# Redesigning a minibinder for PhoB

The target is the phosphate regulon transcriptional regulatory protein PhoB (SphR) from Actinomycetes.

Target sequence, possibly a single domain of the protein: MPAVRRLQLGSLTIDTGRLTVEIDDEEVHLTPTELRILMLLTEEPGNVYSREKMAYTVWGYQWAGDSRVVDVHIQRLRKKIGSTRIETVRGFGYRFAG

Starting minibinder: QNRENLKMLAREIIEIIEEGEDPDESEAVYKAAEYIIKSPELRPILREVARERGKSYEELRRFLVRFIESYRRNGYLRWLQ

Predicted structure:
Amino acid sequence: MPAVRRLQLGSLTIDTGRLTVEIDDEEVHLTPTELRILMLLTEEPGNVYSREKMAYTVWGYQWAGDSRVVDVHIQRLRKKIGSTRIETVRGFGYRFAG
Amino acid sequence: QNRENLKMLAREIIEIIEEGEDPDESEAVYKAAEYIIKSPELRPILREVARERGKSYEELRRFLVRFIESYRRNGYLRWLQ
Repeated sequence: MPAVRRLQLGSLTIDTGRLTVEIDDEEVHLTPTELRILMLLTEEPGNVYSREKMAYTVWGYQWAGDSRVVDVHIQRLRKKIGSTRIETVRGFGYRFAG
Repeated sequence: QNRENLKMLAREIIEIIEEGEDPDESEAVYKAAEYIIKSPELRPILREVARERGKSYEELRRFLVRFIESYRRNGYLRWLQ
């Protein structure tokens, strides 16, 4: 029985059951979109996700806007959990780096 | 389907605009606001968001238009009171 309720990534803890995120045991508030992005990026740490793939995953294939709106949420997420944890892979997208 | 996800996007963009300016976010937020207001398929969603916020659709639409116009003129700006 899988028990991936708490994913520990260095000082970052993601509780997928409670939908909470902690840095060094202090809770960090994420919006639903920020949390979905973080969960996607941490499904396979190190995987590169294009903006289009991220937008499709979070908002669905009916999203016809500019996928660069993902950048707004990435920037806000970085401010909340640390700018080095999410790496921009120029020309390709984003990945969780640690 | 994806309706709830798009509603969440619209709500969040409006909240980001209301929080105030971050110059690094301004272009992306502007483009999202443009998409939201120009897309006929998002009109019912925007009506729902307006209702949730105790506003008429026209009030919320005008708020977004004012932001878009301010960005086009100045390159960014939170101007809400």

All structures and binding outcomes here are computed predictions, and none has been measured.

1. The first round makes three substitutions in the binder: N2→R and E19→N in helix 1, and A28→L in helix 2. The starting design, our initial baseline, has no reliable docked position, so the old residues have no known partners. Is complex formation predicted to be favoured or disfavoured? Disfavoured. The variant is more positively charged, but it cannot be placed reliably either, and no single substitution can be blamed.

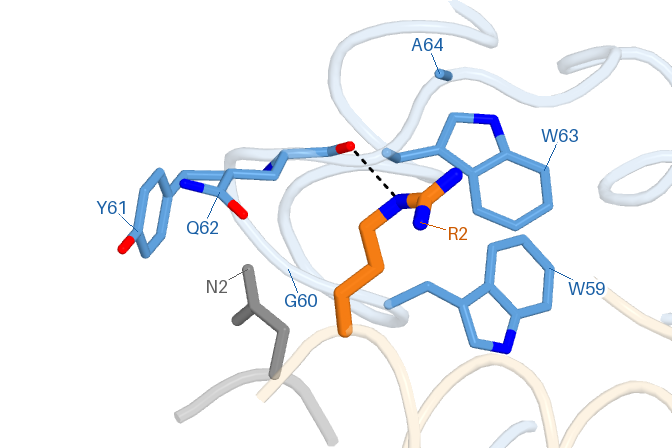
N2→R near target W59 through A64, with the old side chain in gray, the new one in orange and target residues in blue. Here and below, any dashes link polar atoms that lie close in one sampled model; the description keeps to bonds found in a majority of the models.

2. Back on the starting design, this round combines Q1→L at the N-terminus, I16→N in helix 1 and Y35→W in helix 2. True or false: they strengthen predicted binding. False; it gets weaker. Asparagine generally suits helices poorly, which may contribute, but there are no trustworthy contacts to explain the result.

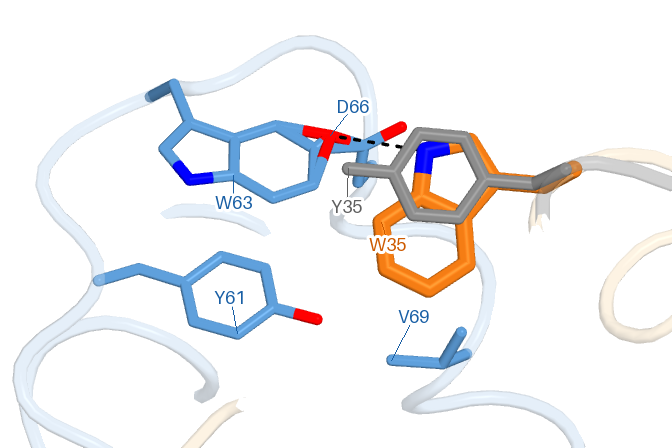
Y35→W near target Y61, W63, D66 and V69, with the old binder laid onto the new pose.

3. N2→S puts a smaller polar side chain at the start of helix 1. Is the binder expected to bind better with it? No, about the same, and the baseline stays. Both residues are common where helices begin, which may make this a mild exchange.

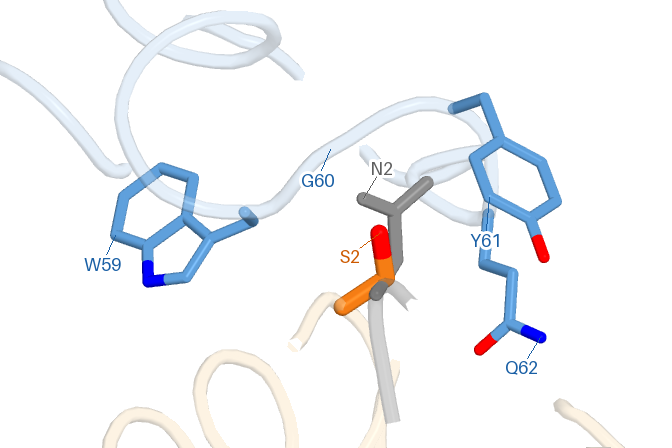
N2→S beside target W59, G60, Y61 and Q62.

4. E19→Y replaces an acid in helix 1 with an aromatic ring. Suppose we claim that this makes a better binder than the baseline. Do the predictions agree? They disagree; it binds worse in the model. Both variants that remove binder E19 have now fared worse, hinting that the glutamate is useful, though the docking is too uncertain to say how.

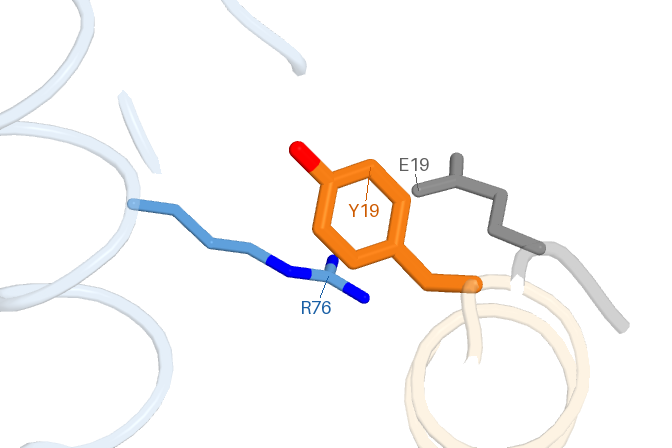
E19→Y beside target R76.

5. E27→V trades a charge in helix 2 for a small, branched hydrophobic group. Would one anticipate this variant to bind less well than the baseline? Yes, weaker binding is predicted. Valine's lower preference for helices is one possible reason, but no dependable interface is available to inspect.

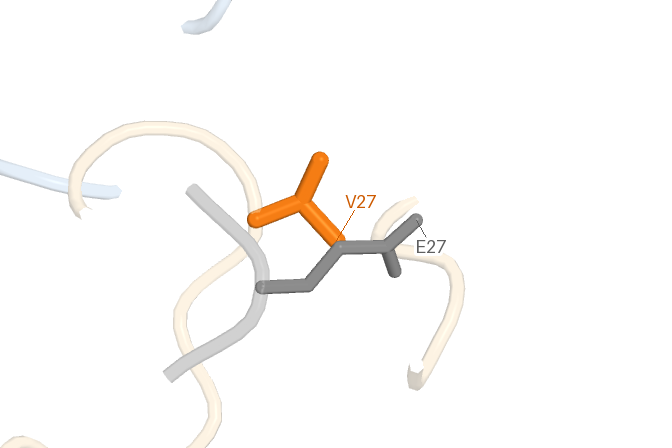
E27→V, with the old binder laid onto the new pose and no target residue close enough to draw.

6. D22→L makes an acidic position in the loop after helix 1 hydrophobic. Is this variant predicted to bind more tightly or more loosely? Neither; it does about as well. Its placement on the target remains unresolved, and the baseline keeps D22.

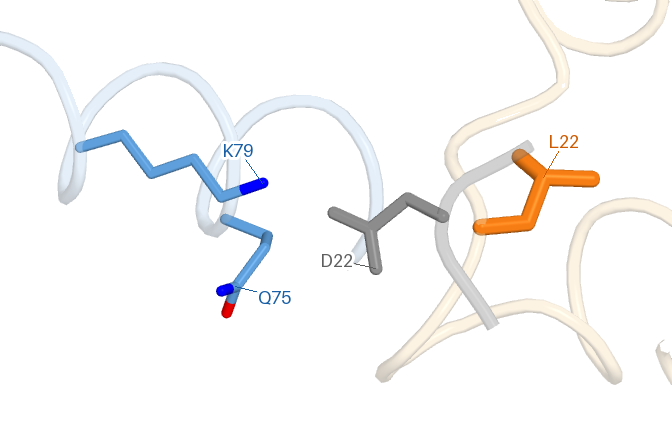
D22→L near target Q75 and K79.

7. E12→R turns a negative charge in helix 1 into a positive one. Does the model favour or disfavour complex formation after this reversal? It disfavours it. Either the charge or the longer side chain could be responsible, and without a credible pose the two cannot be separated.

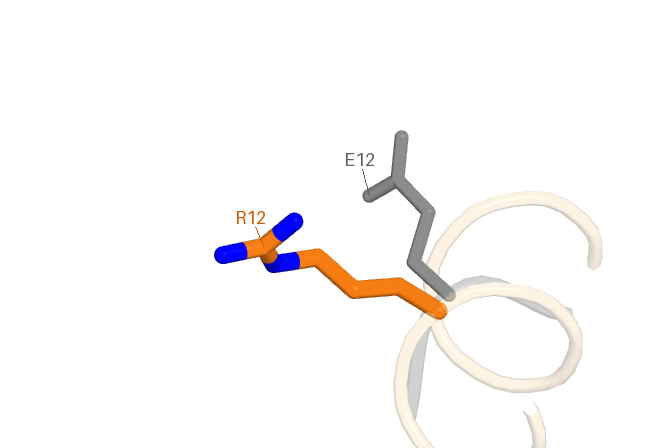
E12→R, with the old binder superimposed on the new pose and no target residue within drawing range.

8. E25→Y exchanges a glutamate in helix 2 for tyrosine. True or false: this strengthens binding. False; predicted binding is essentially unchanged. The binder still has no well-defined position on the target, and the substitution is not kept.

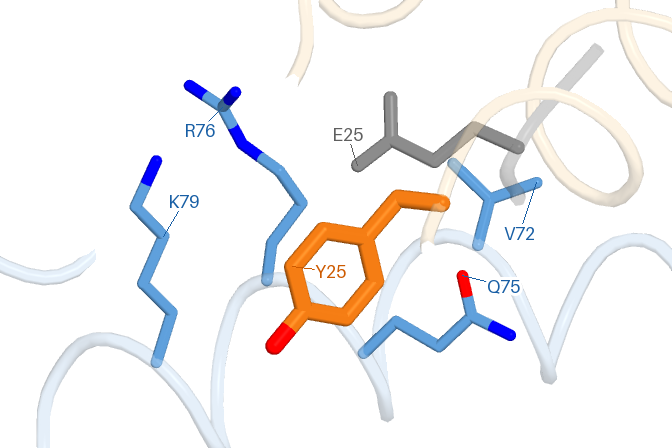
E25→Y near target V72, Q75, R76 and K79.

9. V29→Y puts a large ring in place of a compact hydrophobic side chain in helix 2. Does the binder bind better with it? No, worse, according to the prediction. Tyrosine may be too bulky or too polar here, though no reliable contacts confirm that.

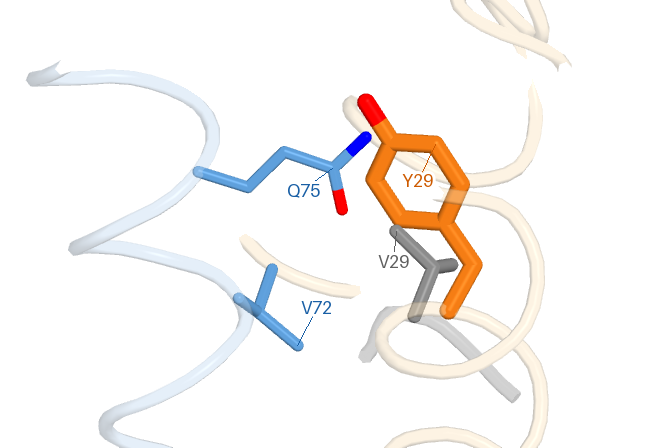
V29→Y near target V72 and Q75, with the old binder laid onto the new pose.

10. L9→F puts an aromatic ring in helix 1, replacing a leucine with no established target partner. Claim: this variant binds better than the baseline. Agree or disagree? Agree; it is predicted to bind far better, and it becomes the baseline. The complex now has a well-defined pose, with binder F9 nestled against target W59, W63 and V69. These tryptophans and the valine form a hydrophobic patch, which a broad, flat ring probably covers better than leucine does. Since nothing else changes, the credit belongs to this substitution.

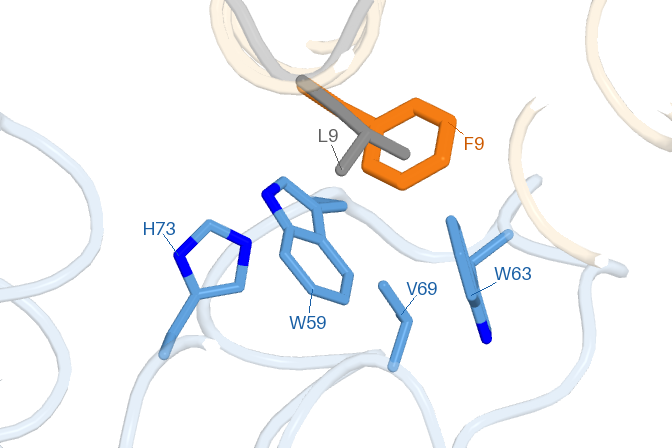
L9→F among target W59, W63, V69 and H73.

11. With F9 in place, this round adds V29→I and K38→E in helix 2, and L80→K near the C-terminus. Binder V29 rests on target V72, while binder K38 and L80 have no consistent target contact. Would one anticipate weaker binding? No; better binding is predicted, and all three are carried forward. Binder I29 still meets target V72, and its extra carbon may fill the space more snugly without tyrosine's bulk. The other two positions still lack steady partners, but they could act through charge or the binder's fold, so the gain belongs to the set.

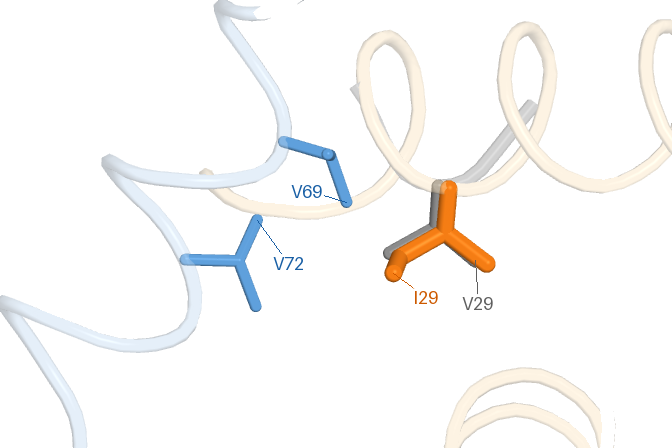
V29→I beside target V69 and V72.

12. N5→G, L6→M and M8→L all fall in helix 1. In the baseline, binder N5 hydrogen-bonds to target R36 and leans on target W59, binder L6 touches target W63, and binder M8 lies against target P32 and R36. Does the variant bind more tightly or more loosely? More loosely in the model, so it is dropped. G5 only grazes target W59 and loses the hydrogen bond, M6 shifts to target Y61, and L8 meets target P32 and W59. Farther away, binder Y35 loses its hold on target A64. Fresh contacts with target R68, V69 and H73 apparently do not compensate. Glycine, which removes a side chain and tends to loosen helices, is a plausible but unproven cause.

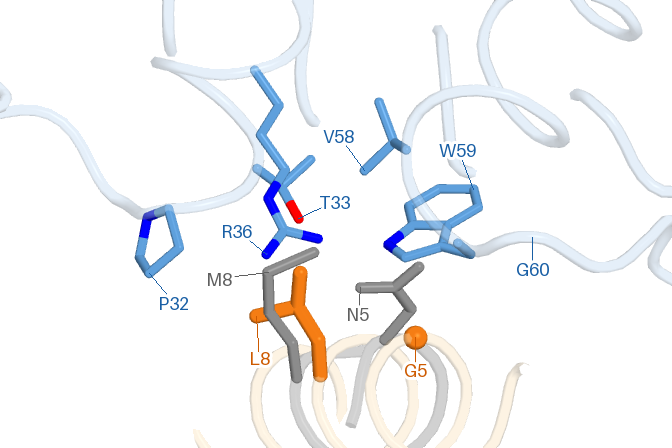
M8→L and N5→G near target P32, T33, R36 and W59.

13. This round combines M8→L and E12→S in helix 1 with Y35→L in helix 2. Binder M8 touches target P32 and R36, and binder E12 hydrogen-bonds to the side chain and backbone of target T33. Binder Y35 lies along target W63, A64 and G65, hydrogen-bonding to the A64 backbone. Is complex formation favoured or disfavoured? Strongly disfavoured, the prediction says, and the baseline stands. L8 keeps the old partners and adds target W59. S12 touches target T33 but hydrogen-bonds to target H73 instead, and L35 retains only target W63. Binder E25 also loses its salt bridge to target R76 and sits near the similarly charged target D71. The lost polar contacts probably outweigh new packing on target V72, though this round alone cannot divide the blame.

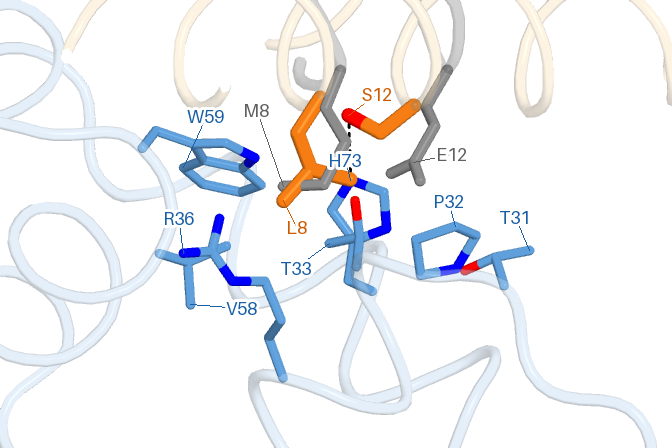
M8→L and E12→S near target P32, T33, R36, W59 and H73.

14. Y35→L now comes alone, replacing the helix 2 ring that lies along the target's W63–G65 loop and bonds to its backbone. True or false: it strengthens binding. False; predicted binding gets much weaker, and Y35 stays. L35 reaches only target G65, and a new salt bridge between binder K31 and target D66 does not rescue the design. Tyrosine seems to suit this loop because it offers both a flat surface and a hydrogen-bonding hydroxyl. Leucine's side chain has neither.

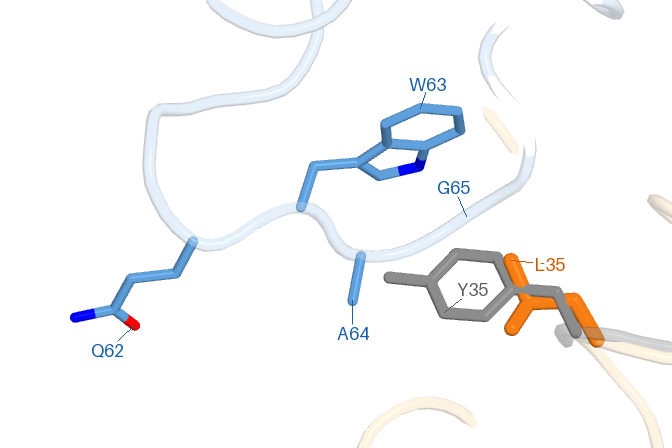
Y35→L beside target Q62, W63, A64 and G65.

15. Here L6→F and F9→I in helix 1 join E25→D in helix 2. Binder L6 touches target W63, and binder F9 covers target W59, W63 and V69. Binder E25 rests on target V72 while forming a salt bridge with target R76. Does the binder bind better with these substitutions? No, it is computed to be far worse, and none is kept. F6 still meets only target W63, while I9 holds the tryptophans but loses target V69. The shorter D25 pairs with target R68 instead of R76 and comes close to the negative target D71. A ring at position 6 apparently cannot rescue this combination, although the costs at positions 9 and 25 cannot be separated.

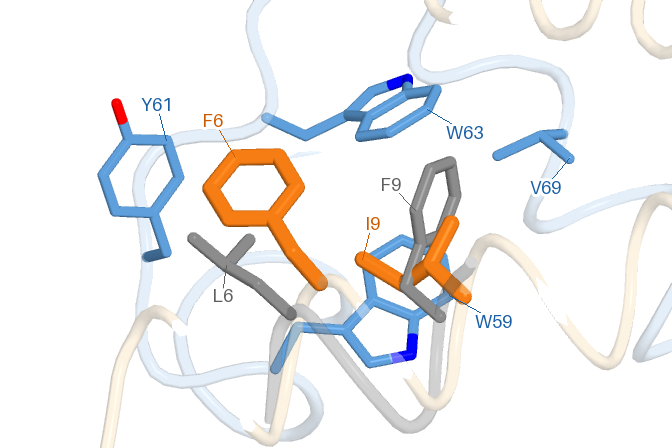
F9→I and L6→F among target W59, Y61, W63 and V69.

16. E12→S by itself shortens the helix 1 side chain that hydrogen-bonds to target T33 and its backbone. Claim: this variant is a better binder than the baseline. Agree or disagree? Disagree; it is predicted to bind far worse, so E12 stays. As in round 13, S12 touches target T33 but bonds to target H73. Binder L6 also leaves target W63, binder E25 loses its bridge to target R76, and binder Y35 loses its hydrogen bond to target A64. Binder I13 and I16 gain contacts with target V69 and V72, respectively. Such scattered changes suggest that glutamate's reach to target T33 helps align the whole binder.

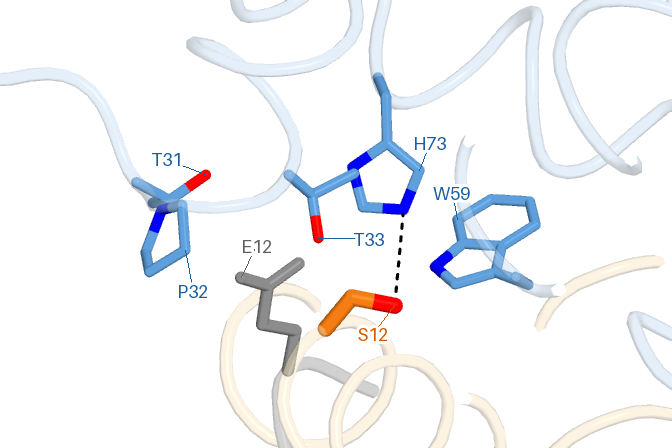
E12→S near target T31, P32, T33, W59 and H73.

The best design overall is the one from round 11, carrying L9→F, V29→I, K38→E and L80→K. It has a confidently modelled interface and is predicted to bind far better than the starting design.

Final sequence: QNRENLKMFAREIIEIIEEGEDPDESEAIYKAAEYIIESPELRPILREVARERGKSYEELRRFLVRFIESYRRNGYLRWKQ

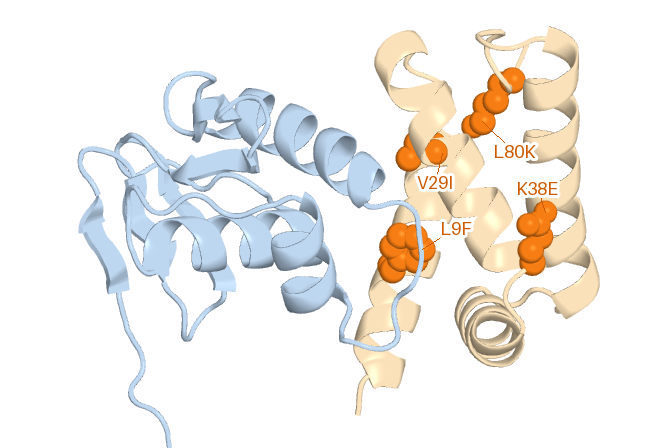
The whole final complex, with the target in pale blue, the binder in pale orange and the side chains that differ from the start as orange spheres.

So what does this target want? The predictions favour a binder that covers the hydrophobic patch at target W59, W63 and V69 and makes well-placed hydrogen bonds around it. Single substitutions give the clearest case for three binder positions: phenylalanine at 9 to cover that patch, glutamate at 12 to reach target T33, and tyrosine at 35 to lie along the target's W63–G65 loop and bond to its backbone.

The supporting positions rest on less direct evidence. In the final model, binder N2, L6 and M8 touch target Q62, W63 and the P32/R36 pair, respectively, and binder N5 links target R36 and W59. A medium-sized hydrophobic residue at binder position 29 appears to suit target V72. Binder E19 and E25 form salt bridges with target R76, against which binder I16 also rests, and binder D22 pairs with target K79. Replacing D22 or E25 makes little difference in the poorly docked starting design, so neither is shown to be essential.

The predictions argue most strongly against shrinking binder E12 to serine, or using leucine in place of the ring at 9 or 35. More tentatively, they discourage glycine at 5, arginine at 12, tyrosine at 19 or 29, and changes that move the acid at 25 away from target R76 and toward target D71.